# Nanobody design against a Desulfurobacteriaceae nucleotidyl transferase domain protein

Target, a polymerase nucleotidyl transferase domain-containing protein from Desulfurobacteriaceae: MGTTGKQSYKTAKSLSEIVNLLLKHKEKLRKEYGVKHLKIFGSYARNEQKEDSDLDILVSLSGKIDLLGFVDLKFYLEEITGLPVDLVSDKGMSPFLKPYIEKHIVEVF

Starting nanobody, numbered sequentially along the chain: EVQLAESGGGLVEPGGSLRLSCAASGRSISDIATGWGRQAPGKQRELVATILNDGSILYVDSVKGRFTISRDNAKNTVYLQMNSLKPEDTAVYYCNAYQRPNAYGRLNSWGQGTQVTVSS

The two are predicted to dock like this:
């Protein structure tokens, strides 16, 4: 009986489900982590995610967040979405890679 | 509840290299984020490199491409390979072990530090 009943649980989360989770925590993200804007890119933005896909998130930050704070933000995003998160800040994004990221982007806030 | 012991610091000329080691005990580093911070004279300590429990690696911009963090889970040891050293890298370097806050508290432990001096 092992595998047949688990296919529905192995389906990747939908983009709209992820957006709703992130919006639910918008105030904490803004106040405690200084997130001004939060965008999704990668496979989730293209609706091509698989069950093992990382959630790719691009943030713009209002304050002086240090590396430890950035790690905290990554972990918080993983907690509220239940997914592995690949977190990129707009200041740390390579200009070479920027056009590829921004081609399929979803603004959450 | 985790003890961290750094070694490998010293005096090096600009452009030189050093490798720092951090032996951890009391807890496995495979379950937590581990990293390296530094405190330059007159400045606050800042984390500059980290390996997360899932293996992800993050650096601050000032060290990207020059520093490489790694770990050996079997030896419970974290390393920092520092290449192309600059005078502004002069600092006391601290090993860090970190676990995100939860209902029971958090882990944010630092070792005693090892001095790195980059001077001609």
């Amino acid at each position: 009986m092992g595998t047949t009943g688990k296919q529905s649980y192995k389906t990747a989360k939908s983009l709209s489900e992820i957006v709703n989770l992130l919006l639910k925590h918008k105030e904490k993200l803004r106040k405690e982590y200084g997130v001004k804007h939060l965008k999704i890119f990668g496979s989730y933005a293209r609706n091509e995610q698989k069950e093992d896909s990382d959630l790719d998130i691009l943030v713009s930050l209002s304050g002086k967040i240090d590396l430890l704070g950035f790690v905290d933000l990554k972990f918080y995003l993983e907690e509220i979405t239940g997914l592995p998160v690949d977190l990129v800040s707009d200041k740390g994004m390579s200009p070479f890679l920027k056009p590829y990221i921004e081609k399929h982007i979803v603004e959450v806030f | 509840e985790v003890q961290l012991a750094e070694s490998g610091g010293g005096l090096v000329e600009p452009g030189g290299s050093l490798r720092l080691s951090c032996a951890a005990s009391g807890r496995s580093i495979s379950d937590i984020a581990t990293g390296w911070g530094r405190q330059a004279p007159g400045k606050q300590r800042e984390l500059v490199a980290t390996i997360l429990n899932d293996g992800s690696i993050l650096y601050v911009d000032s060290v990207k491409g020059r520093f490489t963090i790694s770990r050996d889970n079997a030896k419970n040891t974290v390393y920092l390979q520092m290449n192309s050293l600059k005078p502004e890298d002069t600092a006391v370097y601290y090993c860090n072990a970190y676990q995100r806050p939860n209902a029971y508290g958090r882990l944010n432990s630092w070792g005693q530090g090892t001095q790195v001096t980059v001077s001609s």

All structures here were modelled, and every binding effect is a prediction, not a measurement.

## Mutant 1

The binder's Thr50 was changed to Ile, Tyr98 to Asp and Pro101 to Tyr. Thr50 in CDR2 had rested on target Leu67. In CDR3, Tyr98 had covered target Leu68, Asp72 and Phe75 and hydrogen-bonded to Asp72, while Pro101 had no stable contact.

With these changes, predicted affinity fell sharply, and the starting sequence remained the working design. No reliable pose emerged. Asp98 probably suited the site poorly, replacing a ring with a negative charge near target Asp72, though the other changes may have contributed.

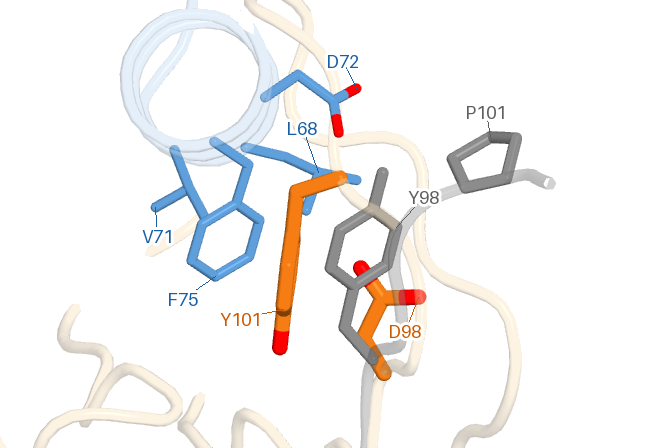
Tyr98 to Asp and Pro101 to Tyr, overlaid on the earlier pose near target Leu68, Asp72 and Phe75, with old side chains gray, new ones orange and target residues blue. Only one of the repeated predictions is pictured each time, with dashes for its possible hydrogen bonds; some don't hold up in repeat predictions, and the text doesn't count them.

## Mutant 2

Three CDR3 changes came together: Tyr98 to Met, Arg100 to Leu and Asn108 to Val. Beside Tyr98's patch, Arg100 had lain against target Phe75 and Tyr76 and formed a salt bridge with Glu79. Asn108 had only grazed target Leu68.

The modified binder was predicted to bind far more weakly, and its placement was uncertain. Met and Leu offer hydrophobic surface, but losing both the ring and the charge may have cost too much.

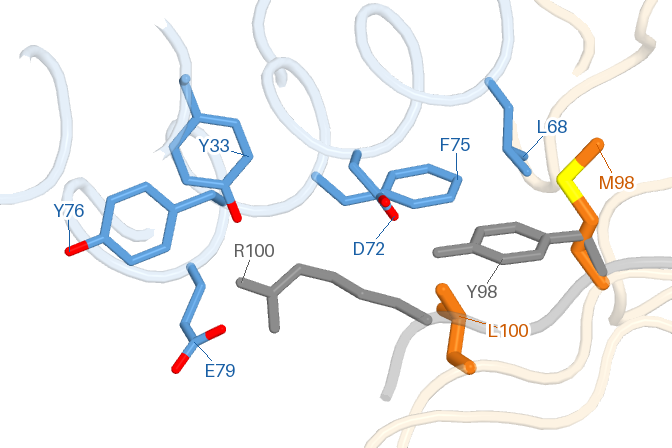
Tyr98 to Met and Arg100 to Leu, overlaid on the earlier pose near target Asp72, Phe75 and Glu79.

## Mutant 3

The only change was Tyr59 to Ile, at a CDR2 residue that had just brushed target Leu67.

With Ile59 in place, the binder was predicted to underperform the working design, and it had no dependable pose. So marginal a contact does not explain the loss. Tyr59 may instead have supported the strand carrying the binder's Leu58 and Val60, which both touched target Leu67.

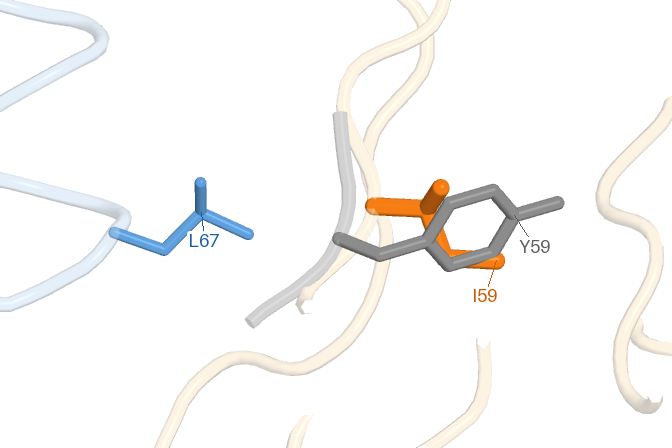
Tyr59 to Ile beside target Leu67.

## Mutant 4

Tyr98 was changed to Lys and Arg100 to Glu. These binder residues had shared target Phe75 and made polar contacts with target Asp72 and Glu79, respectively.

Modelled target engagement was greatly reduced, with no convincing arrangement of the complex. Glu100 would bring a negative charge to an acidic stretch of helix, and Lys98 would lack a flat face for packing. Either could have been responsible.

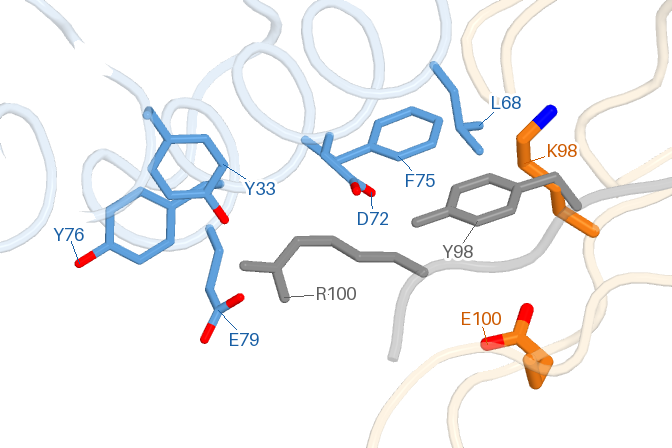
Tyr98 to Lys and Arg100 to Glu, overlaid on the earlier pose near target Asp72, Phe75 and Glu79.

## Mutant 5

This mutant combined Leu58 to Phe, Tyr98 to Trp and Arg100 to Tyr. Leu58 in CDR2 had packed against target Leu67 and Phe70, and the CDR3 pair had flanked target Phe75.

Carrying these changes, the binder was expected to lose much of its affinity, and it could not be placed reliably. The bulkier rings may have crowded the target helix, while Tyr100 could not supply a salt bridge.

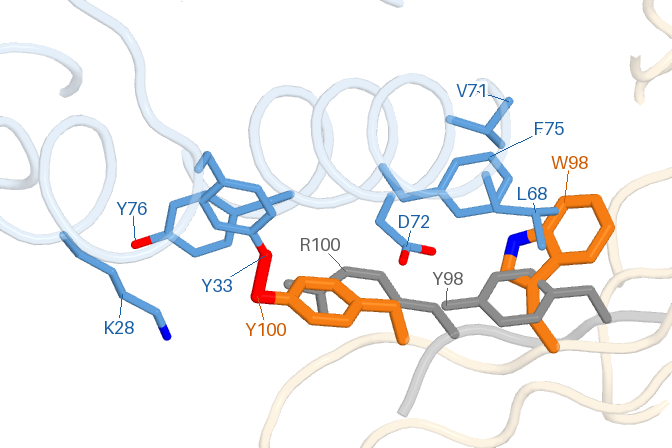
Arg100 to Tyr and Tyr98 to Trp near target Asp72, Phe75 and Tyr76.

## Mutant 6

Thr50 was changed to Met and Tyr104 to Asp. Thr50 had touched only target Leu67, and Tyr104 in CDR3 had no lasting contact.

These changes raised predicted affinity, and the mutant became the working design. Met50 reached target Leu67, Leu68 and Val71, and Asp104 formed a salt bridge with target Lys28. The binder's Arg100 gained a hydrogen bond to target Tyr33, while its framework Val60 lost contact with Leu67. Wider hydrophobic coverage and the new charge pair were both plausible causes, but neither was tested alone.

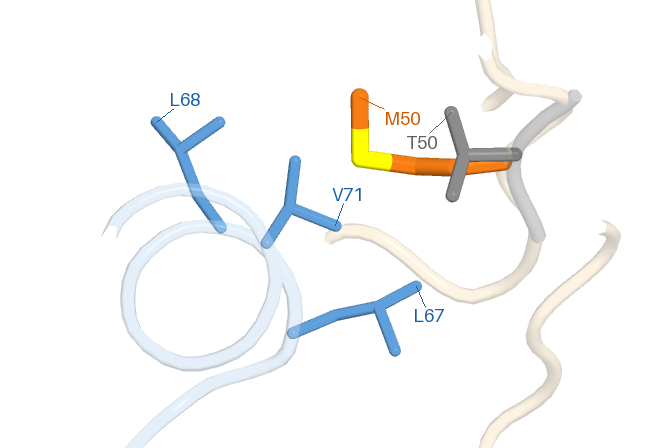
Thr50 to Met beside target Leu67, Leu68 and Val71.

## Mutant 7

The changes were Ala33 to Leu, Tyr98 to Leu and Ala103 to Lys. The binder's Ala33, in CDR1, had met target Phe75 alongside Tyr98. Ala103 in CDR3 had lightly touched target Lys28 and Glu79.

This binder was predicted to fall far short of the working design, and no trustworthy pose was found. Enlarging Ala33 while removing the neighbouring ring may have spoiled the fit around target Phe75, and Lys103 risked repulsion from Lys28.

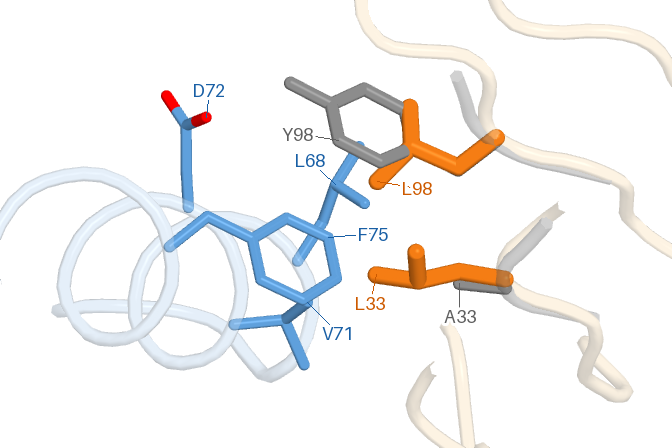
Tyr98 to Leu and Ala33 to Leu, overlaid on the earlier pose near target Val71 and Phe75.

## Mutant 8

Leu52 was changed to Ile, Asp54 to Pro and Tyr98 to Trp. In CDR2, Leu52 had contacted target Val71, Lys74 and Phe75, and Asp54 had paired with Lys74 while sitting near the like-charged Glu78. Tyr98 had covered target Leu68, Asp72 and Phe75.

The predicted effect on engagement was a steep decline, leaving the pose unresolved. Ile and Pro could have distorted CDR2. Trp98 had also been in mutant 5, so its size was another suspect.

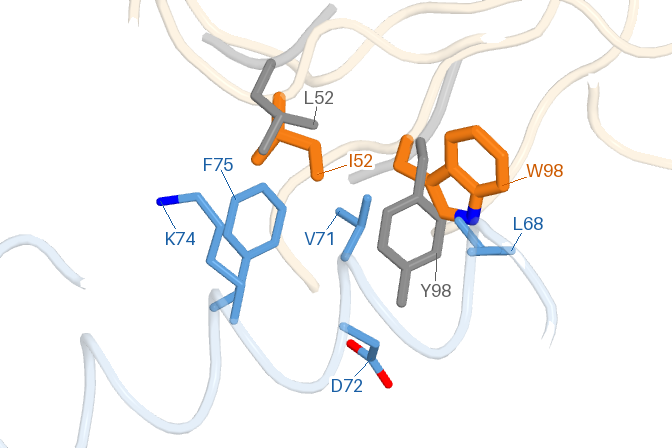
Tyr98 to Trp and Leu52 to Ile, overlaid on the earlier pose near target Val71, Lys74 and Phe75.

## Mutant 9

A single change, Tyr98 to Phe, removed the hydroxyl from the ring that had lain over target Leu68, Asp72 and Phe75 and hydrogen-bonded to Asp72.

With Phe98, predicted affinity rose, and this became the working design. The ring kept the same packing partners without the hydrogen bond. The binder's Val60 regained target Leu67, and its Asp54 lost both the salt bridge to target Lys74 and its proximity to Glu78. The ring's shape apparently mattered more than the hydroxyl, which may have been costly to bury.

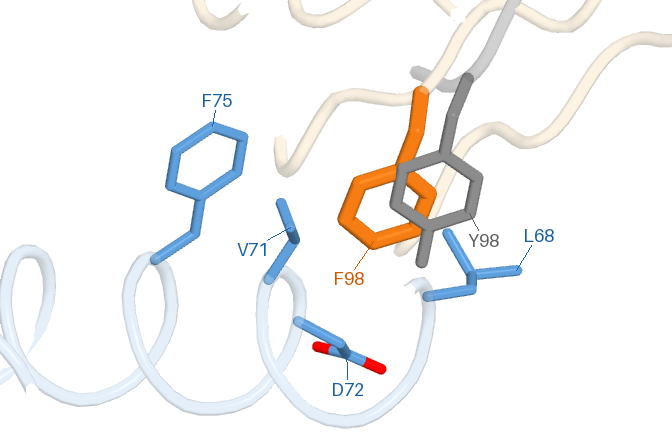
Tyr98 to Phe against target Leu68, Val71, Asp72 and Phe75.

## Mutant 10

Ser28 was changed to Thr, Met50 back to Thr and Ala103 to Leu. The binder's Ser28, in CDR1, had no regular contact, and Met50 had spanned target Leu67, Leu68 and Val71. In the working design, Ala103 touched target Tyr76 and made a backbone hydrogen bond to Lys28.

The modified binder was predicted to bind more tightly and became the working design. Leu103 packed against target Tyr76, Glu79 and Ile80, without that hydrogen bond. Thr50 touched only Leu67, and Thr28 stayed off the interface. The binder's Leu58 gained contact with target Phe70, while Leu52 lost Phe75.

Leu103's extra hydrophobic surface was the likeliest benefit, although it was not isolated. Met50's longer reach was evidently dispensable in this combination.

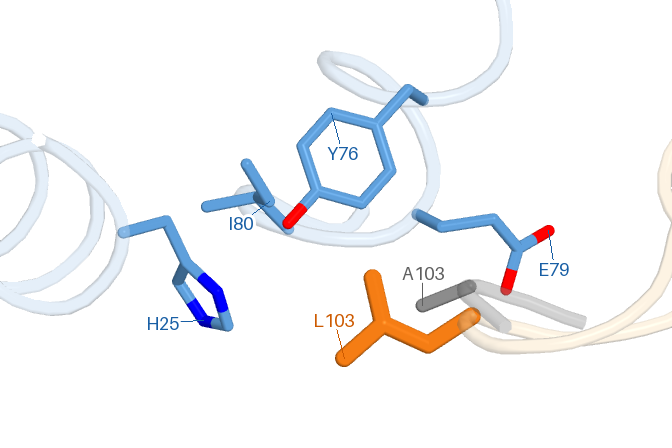
Ala103 to Leu among target His25, Tyr76, Glu79 and Ile80.

## Mutant 11

Ile29 in CDR1 was changed to Val and Leu107 in CDR3 to Pro. Neither had made consistent contact with the target.

With this pair in place, the binder was predicted to trail the working design by a wide margin, and it lacked a reliable pose. Direct contacts offered no explanation. Proline restricts the backbone and may have displaced the binding residues of CDR3, or Val29 may have loosened internal packing.

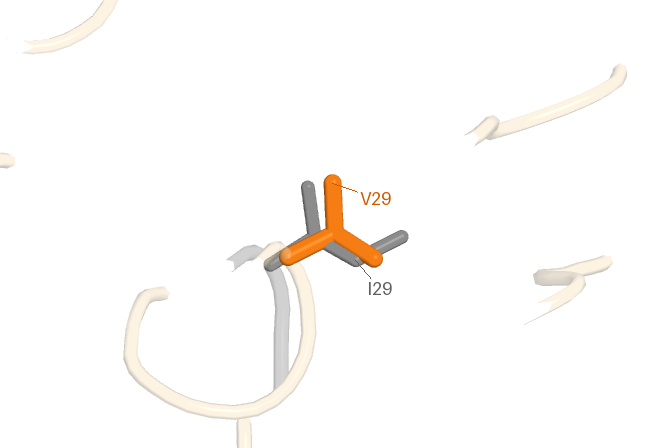
Ile29 to Val, overlaid on the earlier pose, with no target residue close enough to draw.

## Mutant 12

The CDR3 changes were Leu103 to Trp and Asn108 to Leu. Leu103 had nestled against target Tyr76, Glu79 and Ile80, while Asn108 had skimmed target Leu68.

Computed engagement was much poorer, and the binder's position was uncertain. Trp may have been too large for a site that accommodated Ala and Leu, though Leu108 could also have altered the loop.

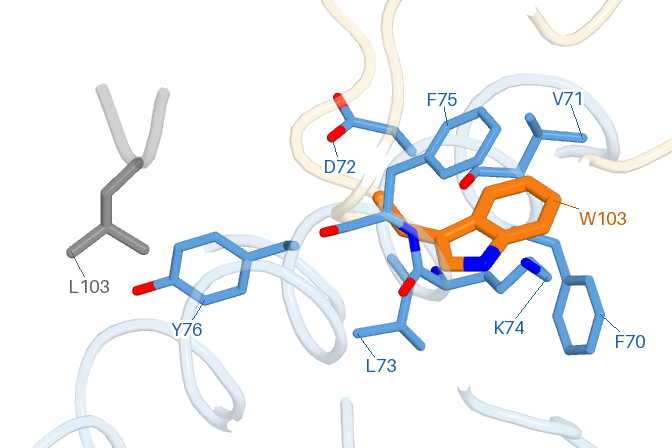
Leu103 to Trp, overlaid on the earlier pose near target Asp72, Phe75 and Tyr76.

## Mutant 13

Asn53 was changed to Met and Phe98 to Asn. Asn53 in CDR2 had touched target Phe75, and Phe98 had covered Leu68, Asp72 and Phe75.

With these changes, expected affinity dropped steeply. Met53 still met target Phe75, but Asn98 retained only Leu68. This pointed to position 98 as the likelier cause, since a small polar side chain could not span the ring's patch.

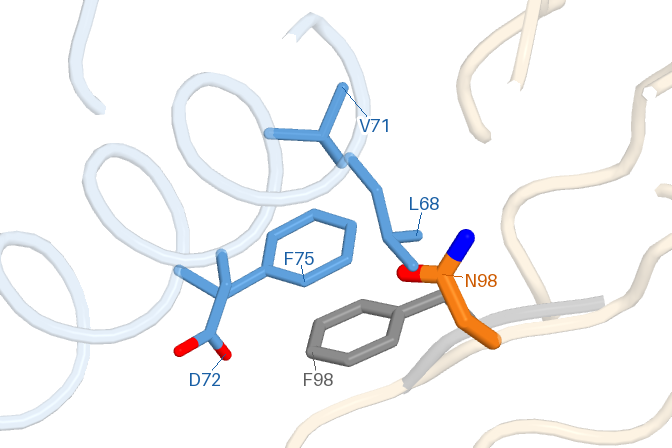
Phe98 to Asn near target Leu68, Val71, Asp72 and Phe75.

## Mutant 14

This mutant carried Leu58 to Met, Phe98 to Ile and Arg100 to Asn. Leu58 had contacted target Leu67 and Phe70, and Phe98 its usual patch. Arg100 by now formed a salt bridge with target Asp72, hydrogen-bonded to Tyr33 and lay along Phe75 and Tyr76, close to the like-charged Lys28.

The changes greatly weakened predicted binding, and no credible pose remained. Asn probably lacked the length and charge to replace Arg, and branched Ile may have been a poor substitute for a flat ring.

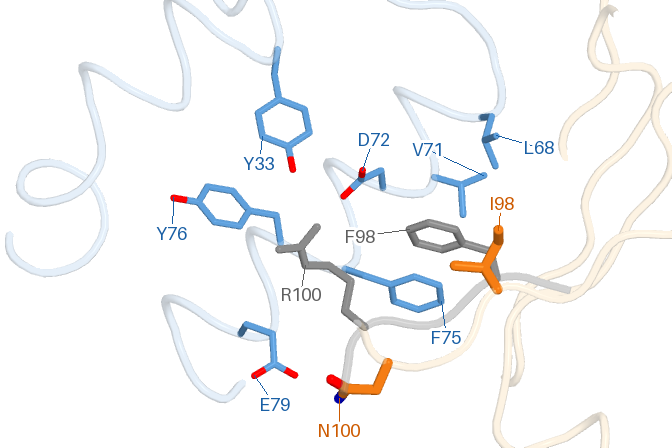
Arg100 to Asn and Phe98 to Ile, overlaid on the earlier pose near target Tyr33, Asp72 and Phe75.

## Mutant 15

Leu58 and Phe98 were each changed to Val, and Leu103 to Arg. These binder residues had packed along the target helix at Leu67 and Phe70, at Leu68, Asp72 and Phe75, and at Tyr76, Glu79 and Ile80, respectively.

The binder was predicted to perform far below the working design and had no well-defined pose. The short valines probably left gaps, and Arg103 would have brought charge against hydrophobic Ile80.

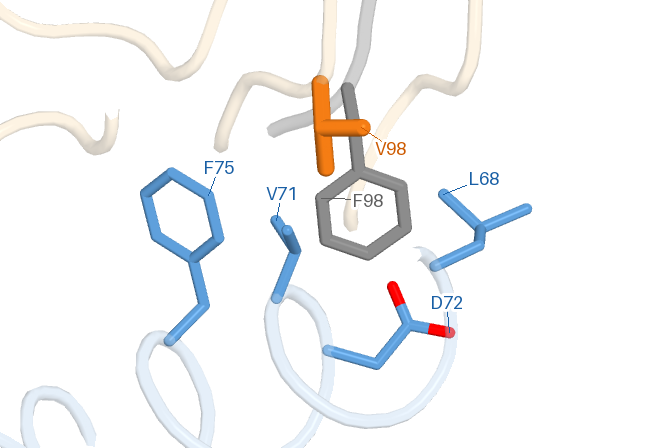
Phe98 to Val near target Leu68, Val71, Asp72 and Phe75.

## Mutant 16

The changes were Leu52 to Val, Phe98 to Ser and Arg100 to Lys. Leu52 had rested on target Val71 and Lys74. Phe98 and Arg100 had both engaged target Asp72 and Phe75, with Arg100 also reaching Tyr33 and Tyr76.

Predicted engagement was severely reduced, and the complex could not be modelled with confidence. Val and Ser removed packing surface. Lys kept the charge but lacked arginine's flat, hydrogen-bonding head, although its own effect could not be separated.

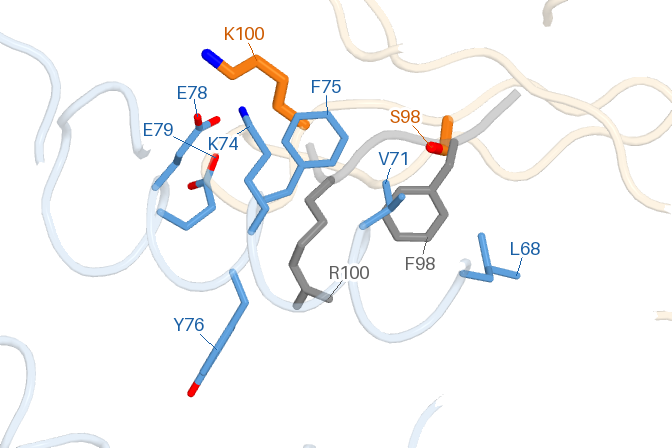
Arg100 to Lys and Phe98 to Ser, overlaid on the earlier pose near target Phe75, Tyr76 and Glu79.

## The final design and what the target favored

The best design was mutant 10: EVQLAESGGGLVEPGGSLRLSCAASGRTISDIATGWGRQAPGKQRELVATILNDGSILYVDSVKGRFTISRDNAKNTVYLQMNSLKPEDTAVYYCNAFQRPNLDGRLNSWGQGTQVTVSS

It differed from the start by Ser28 to Thr, Tyr98 to Phe, Ala103 to Leu and Tyr104 to Asp. It had a confidently modelled interface and was predicted to bind far better than the start.

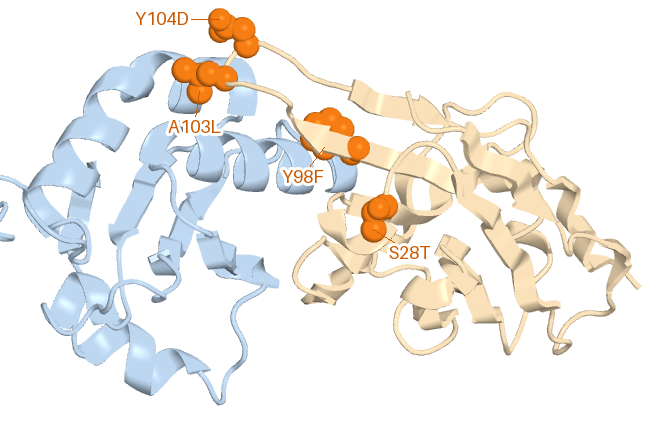
The final complex, with the target pale blue, the binder pale orange and changed side chains as orange spheres.

The predictions favored hydrophobic coverage of the target's helical face from Leu67 to Ile80. The binder's Leu47, Thr50, Leu58 and Val60 gathered around target Leu67, Leu52 covered Val71 and Lys74, and Ala33 and Asn53 bordered Phe75. In CDR3, the clearest preference was for Phe at 98, the only improvement traced to a single change. Leu suited position 103, against target Tyr76 and Ile80.

Polar contacts centred on target Asp72 and Tyr33, both engaged by the binder's Arg100 and Arg106. Asp104 was retained, but its salt bridge was not among the final contacts.

The predictions argued against anything but Phe or Tyr at 98, against replacing Arg100, and against Trp or positive charge at 103, although all that evidence came from combined changes. They also favored leaving probable supporting residues alone, including Tyr59 and the Ile29 and Leu107 pair, despite their having little or no target contact.